# Minibinder design against ribosomal RNA large subunit methyltransferase H

The target was bacterial ribosomal RNA large subunit methyltransferase H.

Target sequence: MTIKFLCVGKITESYLQEAIEDYLKRLRHYTSIEYREIKAEKRKKTENDLQIRQREYERLCQAITPQELVIALDEHGTAYSSLEFSQLLAQYQRRGEVKTVTFVIGGATGFAEEFLRKARAIVSLSCMTFPHQLCRLILVEQVYRAYTILAGEPYHKM

Starting binder sequence: DDDDDDDDDDLFIEIYRLFLEIMGRLSRNFGYYDRDPDRRADDIYRRWLAADRDDRAARSALFRALIRLFLDVFFEYNYYADARRRS

Folding the sequences together gives this model.
């Protein structure tokens, strides 16, 4: 099973980028990893957030194939404990029908509503609001933590 | 435009503030009393301020230490919050 991270925008903080790369490297020990950034849309002078979301939606759709199981990261999604999240990933892996699980992190203005309706699941990392770039690190670490739990390794002790 | 004119200290400080918020929620909502994470975070913060800005390796190690501590308390908080939802 391949885990794909599809993210709108670049990581601009060097220390954050290094931390994300470290977790991606660790993750590749457990499973096949794809990581892709797509260009964030720039706000035009008269544009609102909905117009930006629509253009980002079109770019996201171009980066995803129909065979990918899409999980959107959104603050209004379902919250999981680390154990529950590990069991969710194990469920997809055991079925064998899922080739790629694609986690999608939207831009600063969020997702177009049509994208959320197409997603297989909508997941929340917390009830708290985090800086957009930090959410990317939290996701990558959560997936890594899930794999350590499934392997019975000591990274997660709870 | 999200270029690199923002200081790396801004993101470090924001993560530190989020750590303090999580520790506050743990204390207020669940009676959490362990002060060791607060002492560790304070040590990391002081060392970050003292570190040579050109010593990329030292500053990167401190940033990653804060991130790991933040993630550990974040998952502790989610554990207690999840247990309360089920009780």
């Amino acid at each position: 099973m391949t885990i794909k991270f599809l993210c709108v925008g670049k990581i601009t903080e060097s220390y954050l980028q290094e931390a994300i790369e470290d977790y991606l490297k660790r993750l590749r020990h457990y499973t096949s990893i794809e990581y892709r950034e797509i260009k964030a849309e720039k706000r035009k002078k008269t544009e609102n957030d909905l117009q930006i979301r629509q253009r980002e939606y079109e770019r996201l759709c171009q980066a995803i194939t129909p065979q990918e199981l899409v999980i959107a990261l959104d603050e209004h999604g379902t919250a999981y404990s680390s154990l529950e999240f590990s069991q969710l990933l194990a469920q997809y892996q055991r079925r064998g029908e899922v080739k790629t699980v694609t986690f999608v992190i939207g831009g600063a203005t969020g997702f177009a509503e049509e994208f959320l309706r197409k997603a297989r699941a909508i997941v929340s990392l917390s009830c708290m609001t985090f800086p957009h770039q930090l959410c990317r690190l939290i996701l990558v670490e959560q997936v890594y933590r899930a794999y350590t739990i499934l392997a019975g390794e000591p990274y997660h002790k709870m | 435009d999200d270029d690199d004119d923002d200081d790396d200290d801004d993101l470090f400080i924001e993560i530190y503030r989020l750590f303090l918020e999580i520790m506050g929620r743990l204390s207020r909502n669940f009676g959490y009393y362990d002060r060791d994470p607060d002492r560790r975070a304070d040590d990391i913060y002081r060392r970050w301020l003292a570190a040579d800005r050109d010593d990329r390796a030292a500053r990167s190690a401190l940033f990653r230490a804060l991130i790991r501590l933040f993630l550990d308390v974040f998952f502790e908080y989610n554990y207690y919050a999840d247990a309360r939802r089920r009780s």

All structures and shifts in binding described here were computed from predicted interfaces, and none was measured.

## 1. Binder positions 77, 78 and 79

Tyr77→Leu + Asn78→Ile + Tyr79→Glu left predicted binding about level with the starting design, which remained the incumbent. In the binder's third helix, Leu77 gave up tyrosine's faint contact with target Cys127, Ile78 only grazed the target, and Glu79 newly rested against target Ser81. Binder Arg86 lost its salt bridge to target Glu84, so gains and losses may have cancelled.

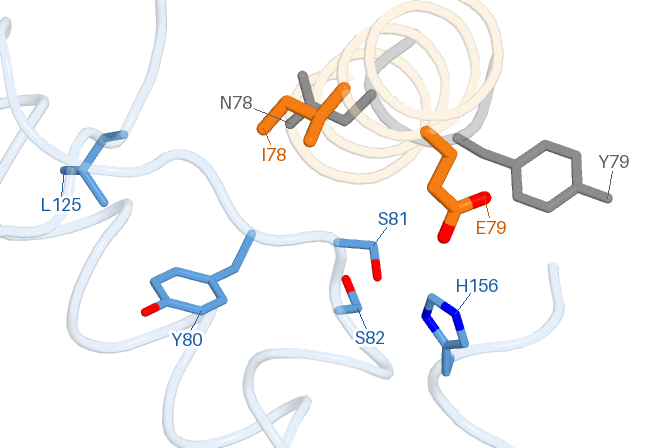
Tyr79→Glu and Asn78→Ile near target Tyr80, Ser81 and Leu125, with old side chains gray, new ones orange and target residues blue. These views use one predicted model apiece and draw its polar contacts as dashes; only those that persist from model to model count as bonds in the text.

## 2. Binder positions 60, 75 and 82

With Ser60→Lys + Phe75→Tyr + Asp82→Ala, the modelled interaction got stronger, and this design became the incumbent. All lay in helix 3. Lys60 replaced serine's hydrogen bond to target Glu18 with a salt bridge. Tyr75 kept phenylalanine's contact with target Arg145 but traded Glu141 and Gln142 for Ser82. Ala82 packed against target Ser81 and removed a negative charge beside target Glu84. Better charge matching plausibly helped, though no change was isolated.

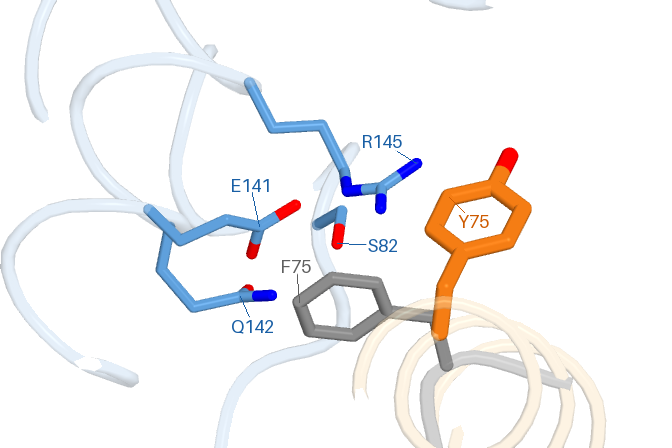
Phe75→Tyr among target Ser82, Glu141, Gln142 and Arg145.

## 3. Binder position 63

Phe63→Tyr made no real difference to predicted binding and was not kept. Either ring lay against target Tyr15 from helix 3, and the added hydroxyl found no new partner.

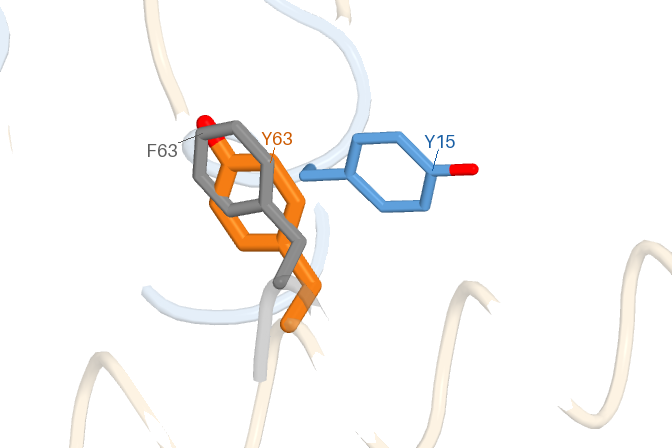
Phe63→Tyr beside target Tyr15.

## 4. Binder positions 15 and 68

Ile15→Phe + Arg68→Ala gave a poorer predicted binder than the incumbent. In helix 1, Phe15 kept isoleucine's contact with target Leu134 and also reached Leu16 and Leu137. In helix 3, Ala68 lost the packing that arginine's long side chain had made against target Tyr155. That loss may have outweighed the added contacts, or the larger ring may have fitted badly.

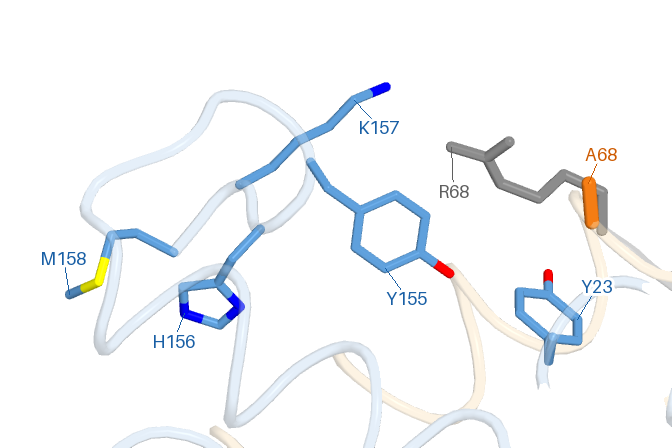
Arg68→Ala near target Tyr23, Tyr155 and His156.

## 5. Binder positions 60, 75 and 82 again

The modelled interaction weakened with Lys60→Glu + Tyr75→Leu + Ala82→Gly, so the incumbent stood. Glu60 put a like charge where lysine had formed a salt bridge with target Glu18. Leu75 retained target Arg145 but lost Ser82, and Gly82, with no side chain and little tendency to form a helix, lost target Ser81. Any of these could have contributed.

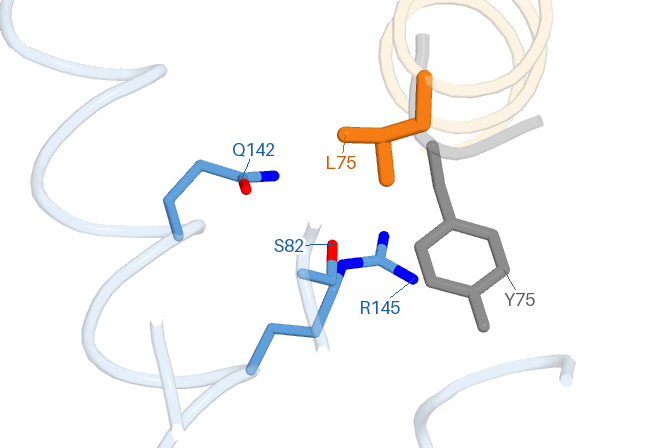
Tyr75→Leu near target Ser82, Gln142 and Arg145.

## 6. Binder positions 14 and 71

Glu14→Ser + Leu71→Val produced a poorer predicted binder and was dropped. Both side chains became shorter. Ser14, in helix 1, only brushed target Pro131, where glutamate had packed. In helix 3, Leu71 had spanned target Tyr23, Ile138 and Glu141, whereas valine reached only Glu141. Lost hydrophobic packing was a likely cause.

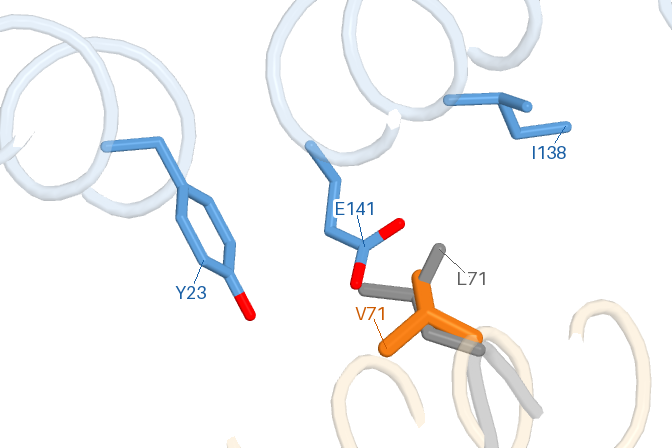
Leu71→Val facing target Tyr23, Ile138 and Glu141.

## 7. Binder positions 8 and 25

After Asp8→Arg + Arg25→Lys, both in helix 1, predicted binding was essentially unchanged, and the incumbent stayed. Arg8 turned a like-charge pairing with target Glu13 into a salt bridge and added a hydrogen bond to target Ser14. Lys25 lay against target Met128, as arginine had. The contacts did not explain why the better charge match brought no net gain.

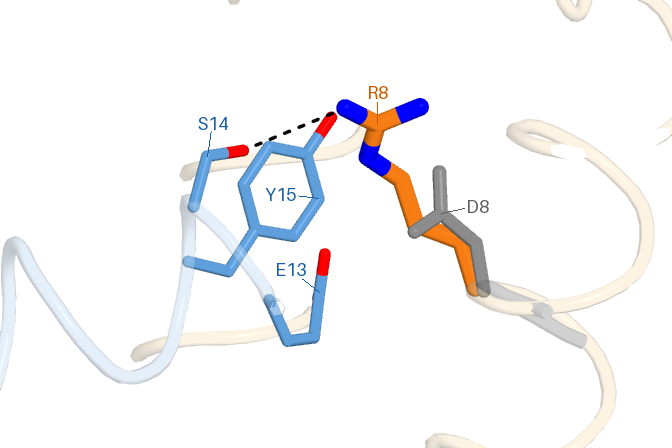
Asp8→Arg beside target Glu13, Ser14 and Tyr15.

## 8. Binder position 14

Glu14→Leu was neutral for the modelled interaction and was not adopted. Leucine covered target Pro131 much as glutamate had, suggesting that this contact relied on the side chain's carbon atoms more than its charge.

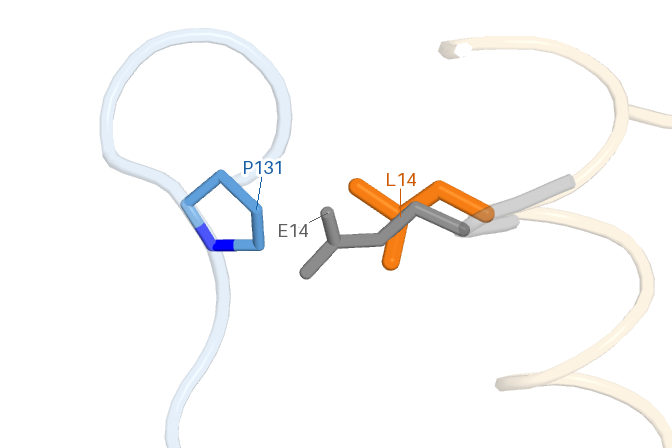
Glu14→Leu against target Pro131.

## 9. Binder positions 22, 63 and 78

Ile22→Val + Phe63→Leu + Asn78→Ile weakened the modelled interaction, leaving the incumbent in place. The smaller Val22 and Leu63 still met target Met128 and Tyr15, respectively, and Ile78 settled against target Ser81, which asparagine had only grazed. However, binder Ile67 lost target Leu137, and binder Lys60 packed less against target Glu18. The smaller side chains may have loosened the fit.

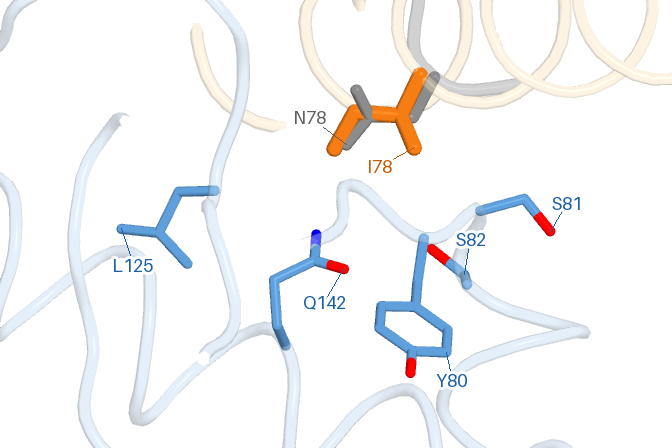
Asn78→Ile near target Tyr80, Ser81 and Leu125.

## 10. Binder position 21

With Glu21→Gln, predicted binding held steady, and the change was not carried forward. The similarly sized amide in helix 1 kept the contact with target Met128, so the negative charge appeared dispensable.

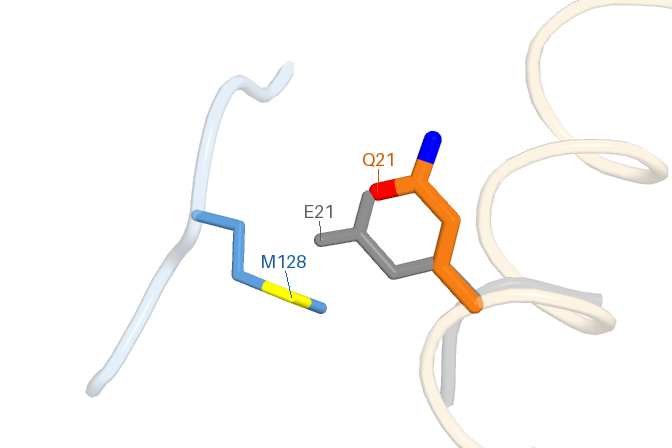
Glu21→Gln beside target Met128.

## 11. Binder positions 8, 67 and 71

Asp8→Ala + Ile67→Ala + Leu71→Arg gave a far poorer predicted binder and was rejected. The complex could not be modelled with confidence, so its new contacts were unknown. In the incumbent, Asp8 had lain against target Tyr15, Ile67 against target Leu137, and Leu71 against target Tyr23, Ile138 and Glu141. Removing bulk and introducing a charge at this largely hydrophobic patch probably disrupted it.

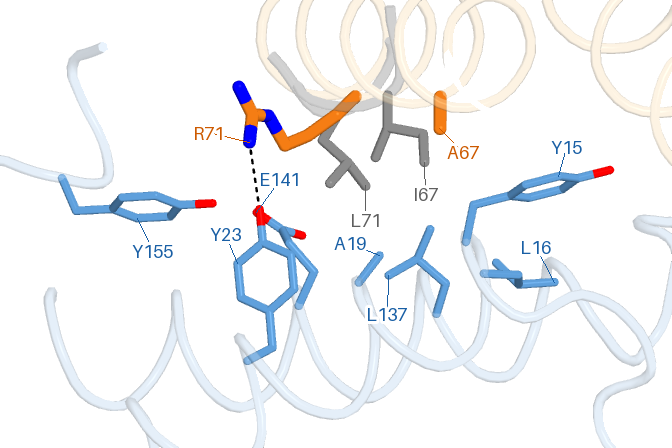
Leu71→Arg and Ile67→Ala with target Ala19, Tyr23, Leu137 and Glu141.

## 12. Binder position 78

Asn78→Ile alone strengthened the modelled interaction and gave a new incumbent. Asparagine had only skimmed target Tyr80, Ser81 and Leu125, whereas the branched, nonpolar isoleucine packed against Ser81, presumably filling this edge better. The companion changes in designs 1 and 9 had probably masked its benefit.

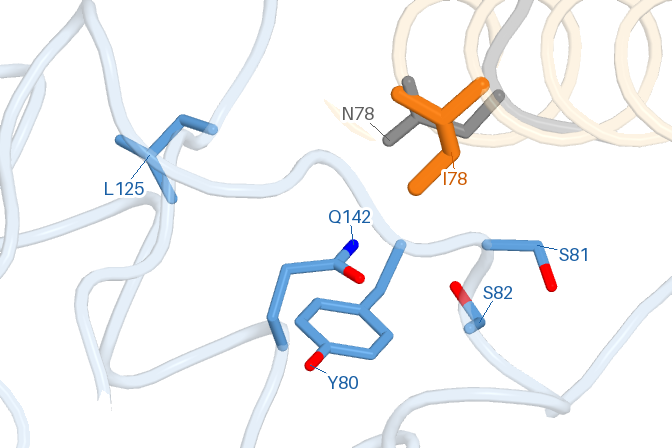
Asn78→Ile beside target Tyr80, Ser81 and Leu125.

## 13. Binder position 78 again

Ile78→Ser made the design a poorer predicted binder, so isoleucine stayed. Serine lost the packing against target Ser81 and kept only a faint contact with Leu125. Together with the asparagine result, this suggested a preference for nonpolar bulk here.

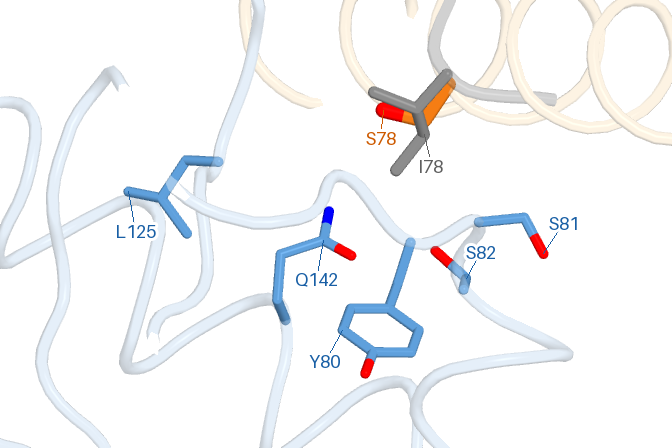
Ile78→Ser near target Tyr80, Ser81 and Leu125.

## 14. Binder positions 63, 70 and 74

The modelled interaction became much weaker with Phe63→Met + Phe70→Tyr + Phe74→Glu, and the incumbent was retained. Along helix 3, Met63 still touched target Tyr15, but Tyr70 kept only target Phe130, losing Leu134 and Ile138. Glu74 gained a hydrogen bond to target Ser126 while giving up Leu125, Ile138 and Gln142. Polar groups probably suited this hydrophobic surface badly, although the individual costs could not be separated.

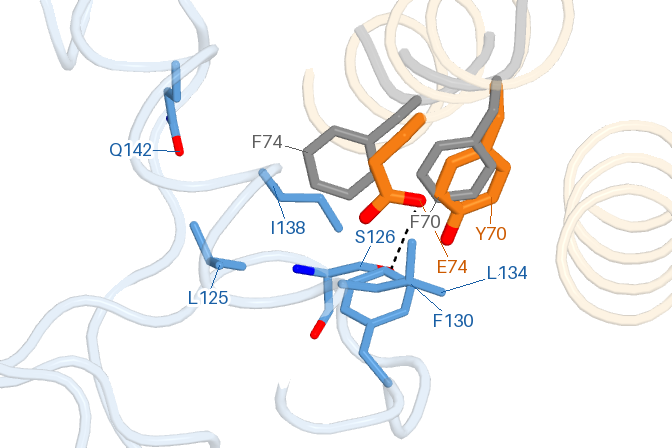
Phe74→Glu and Phe70→Tyr among target Leu125, Ser126, Phe130, Leu134 and Ile138.

## 15. Binder position 11

Leu11→Val yielded a poorer predicted binder and was set aside. The shorter side chain in helix 1 kept target Glu13 but lost Leu16. Farther away, binder Arg68, Asp72 and Ile78 lost their contacts with target Tyr155, Arg145 and Ser81, respectively, suggesting that the whole binder had shifted a little.

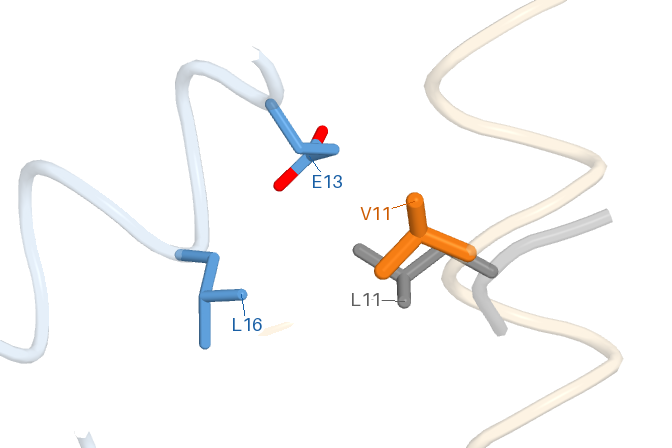
Leu11→Val beside target Glu13 and Leu16.

## 16. Binder positions 4 and 11

Asp4→Glu + Leu11→Val gave a better predicted binder and became the incumbent. This time Val11 reached both target Glu13 and Leu16, as leucine had, and binder Arg64 gained a salt bridge to target Asp22. Since valine alone had hurt, the gain pointed to Glu4 or the combination. Neither residue at position 4 held a steady target contact, so the contacts did not reveal how it acted. Glutamate's greater tendency to form a helix was one possibility.

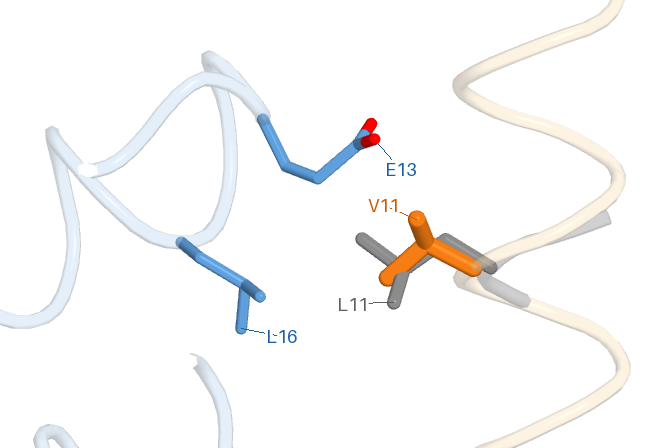
Leu11→Val with target Glu13 and Leu16.

## The final design and what this target wants

Design 16 was the best overall, a far better predicted binder than the start, with a confidently modelled interface. It carried Asp4→Glu + Leu11→Val + Ser60→Lys + Phe75→Tyr + Asn78→Ile + Asp82→Ala.

Final binder sequence: DDDEDDDDDDVFIEIYRLFLEIMGRLSRNFGYYDRDPDRRADDIYRRWLAADRDDRAARKALFRALIRLFLDVFYEYIYYAAARRRS

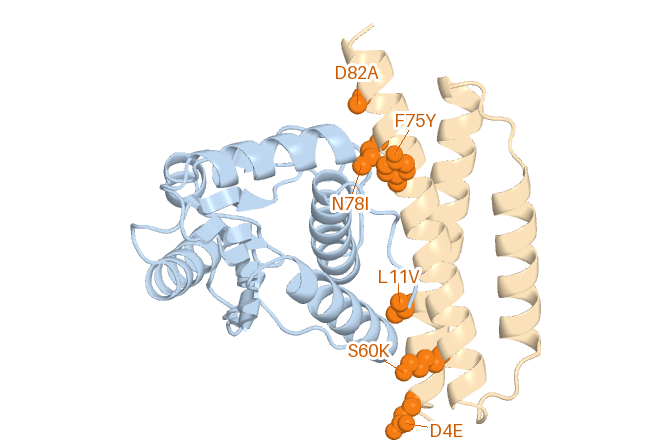
The final complex, with the target pale blue, the binder pale orange and side chains that differ from the start shown as orange spheres.

The predictions favored a hydrophobic face on binder helix 3, with Ile67, Phe70, Leu71 and Phe74 covering target Tyr23, Phe130, Leu134, Leu137 and Ile138. Designs that shrank these residues or made them polar all lost predicted binding, sometimes heavily, though each carried several changes. An aromatic ring at binder position 63 suited target Tyr15, and the clearest single gain came from nonpolar Ile78 against target Ser81.

Around that core, the predictions favored positive binder residues at 60 and 64, facing target Glu18 and Asp22, and an uncharged Ala82 near target Glu84. They also favored keeping binder Tyr75 against target Arg145 and binder Arg68 against target Tyr155, although none of these was tested alone. In binder helix 1, positions 14 and 21 tolerated uncharged side chains of similar length, while Val11 was favored only alongside Glu4.

The features to avoid, by these predictions, were charges or cavities in the hydrophobic core, a small polar residue at binder position 78, and acidic side chains facing target Glu18 or Glu84.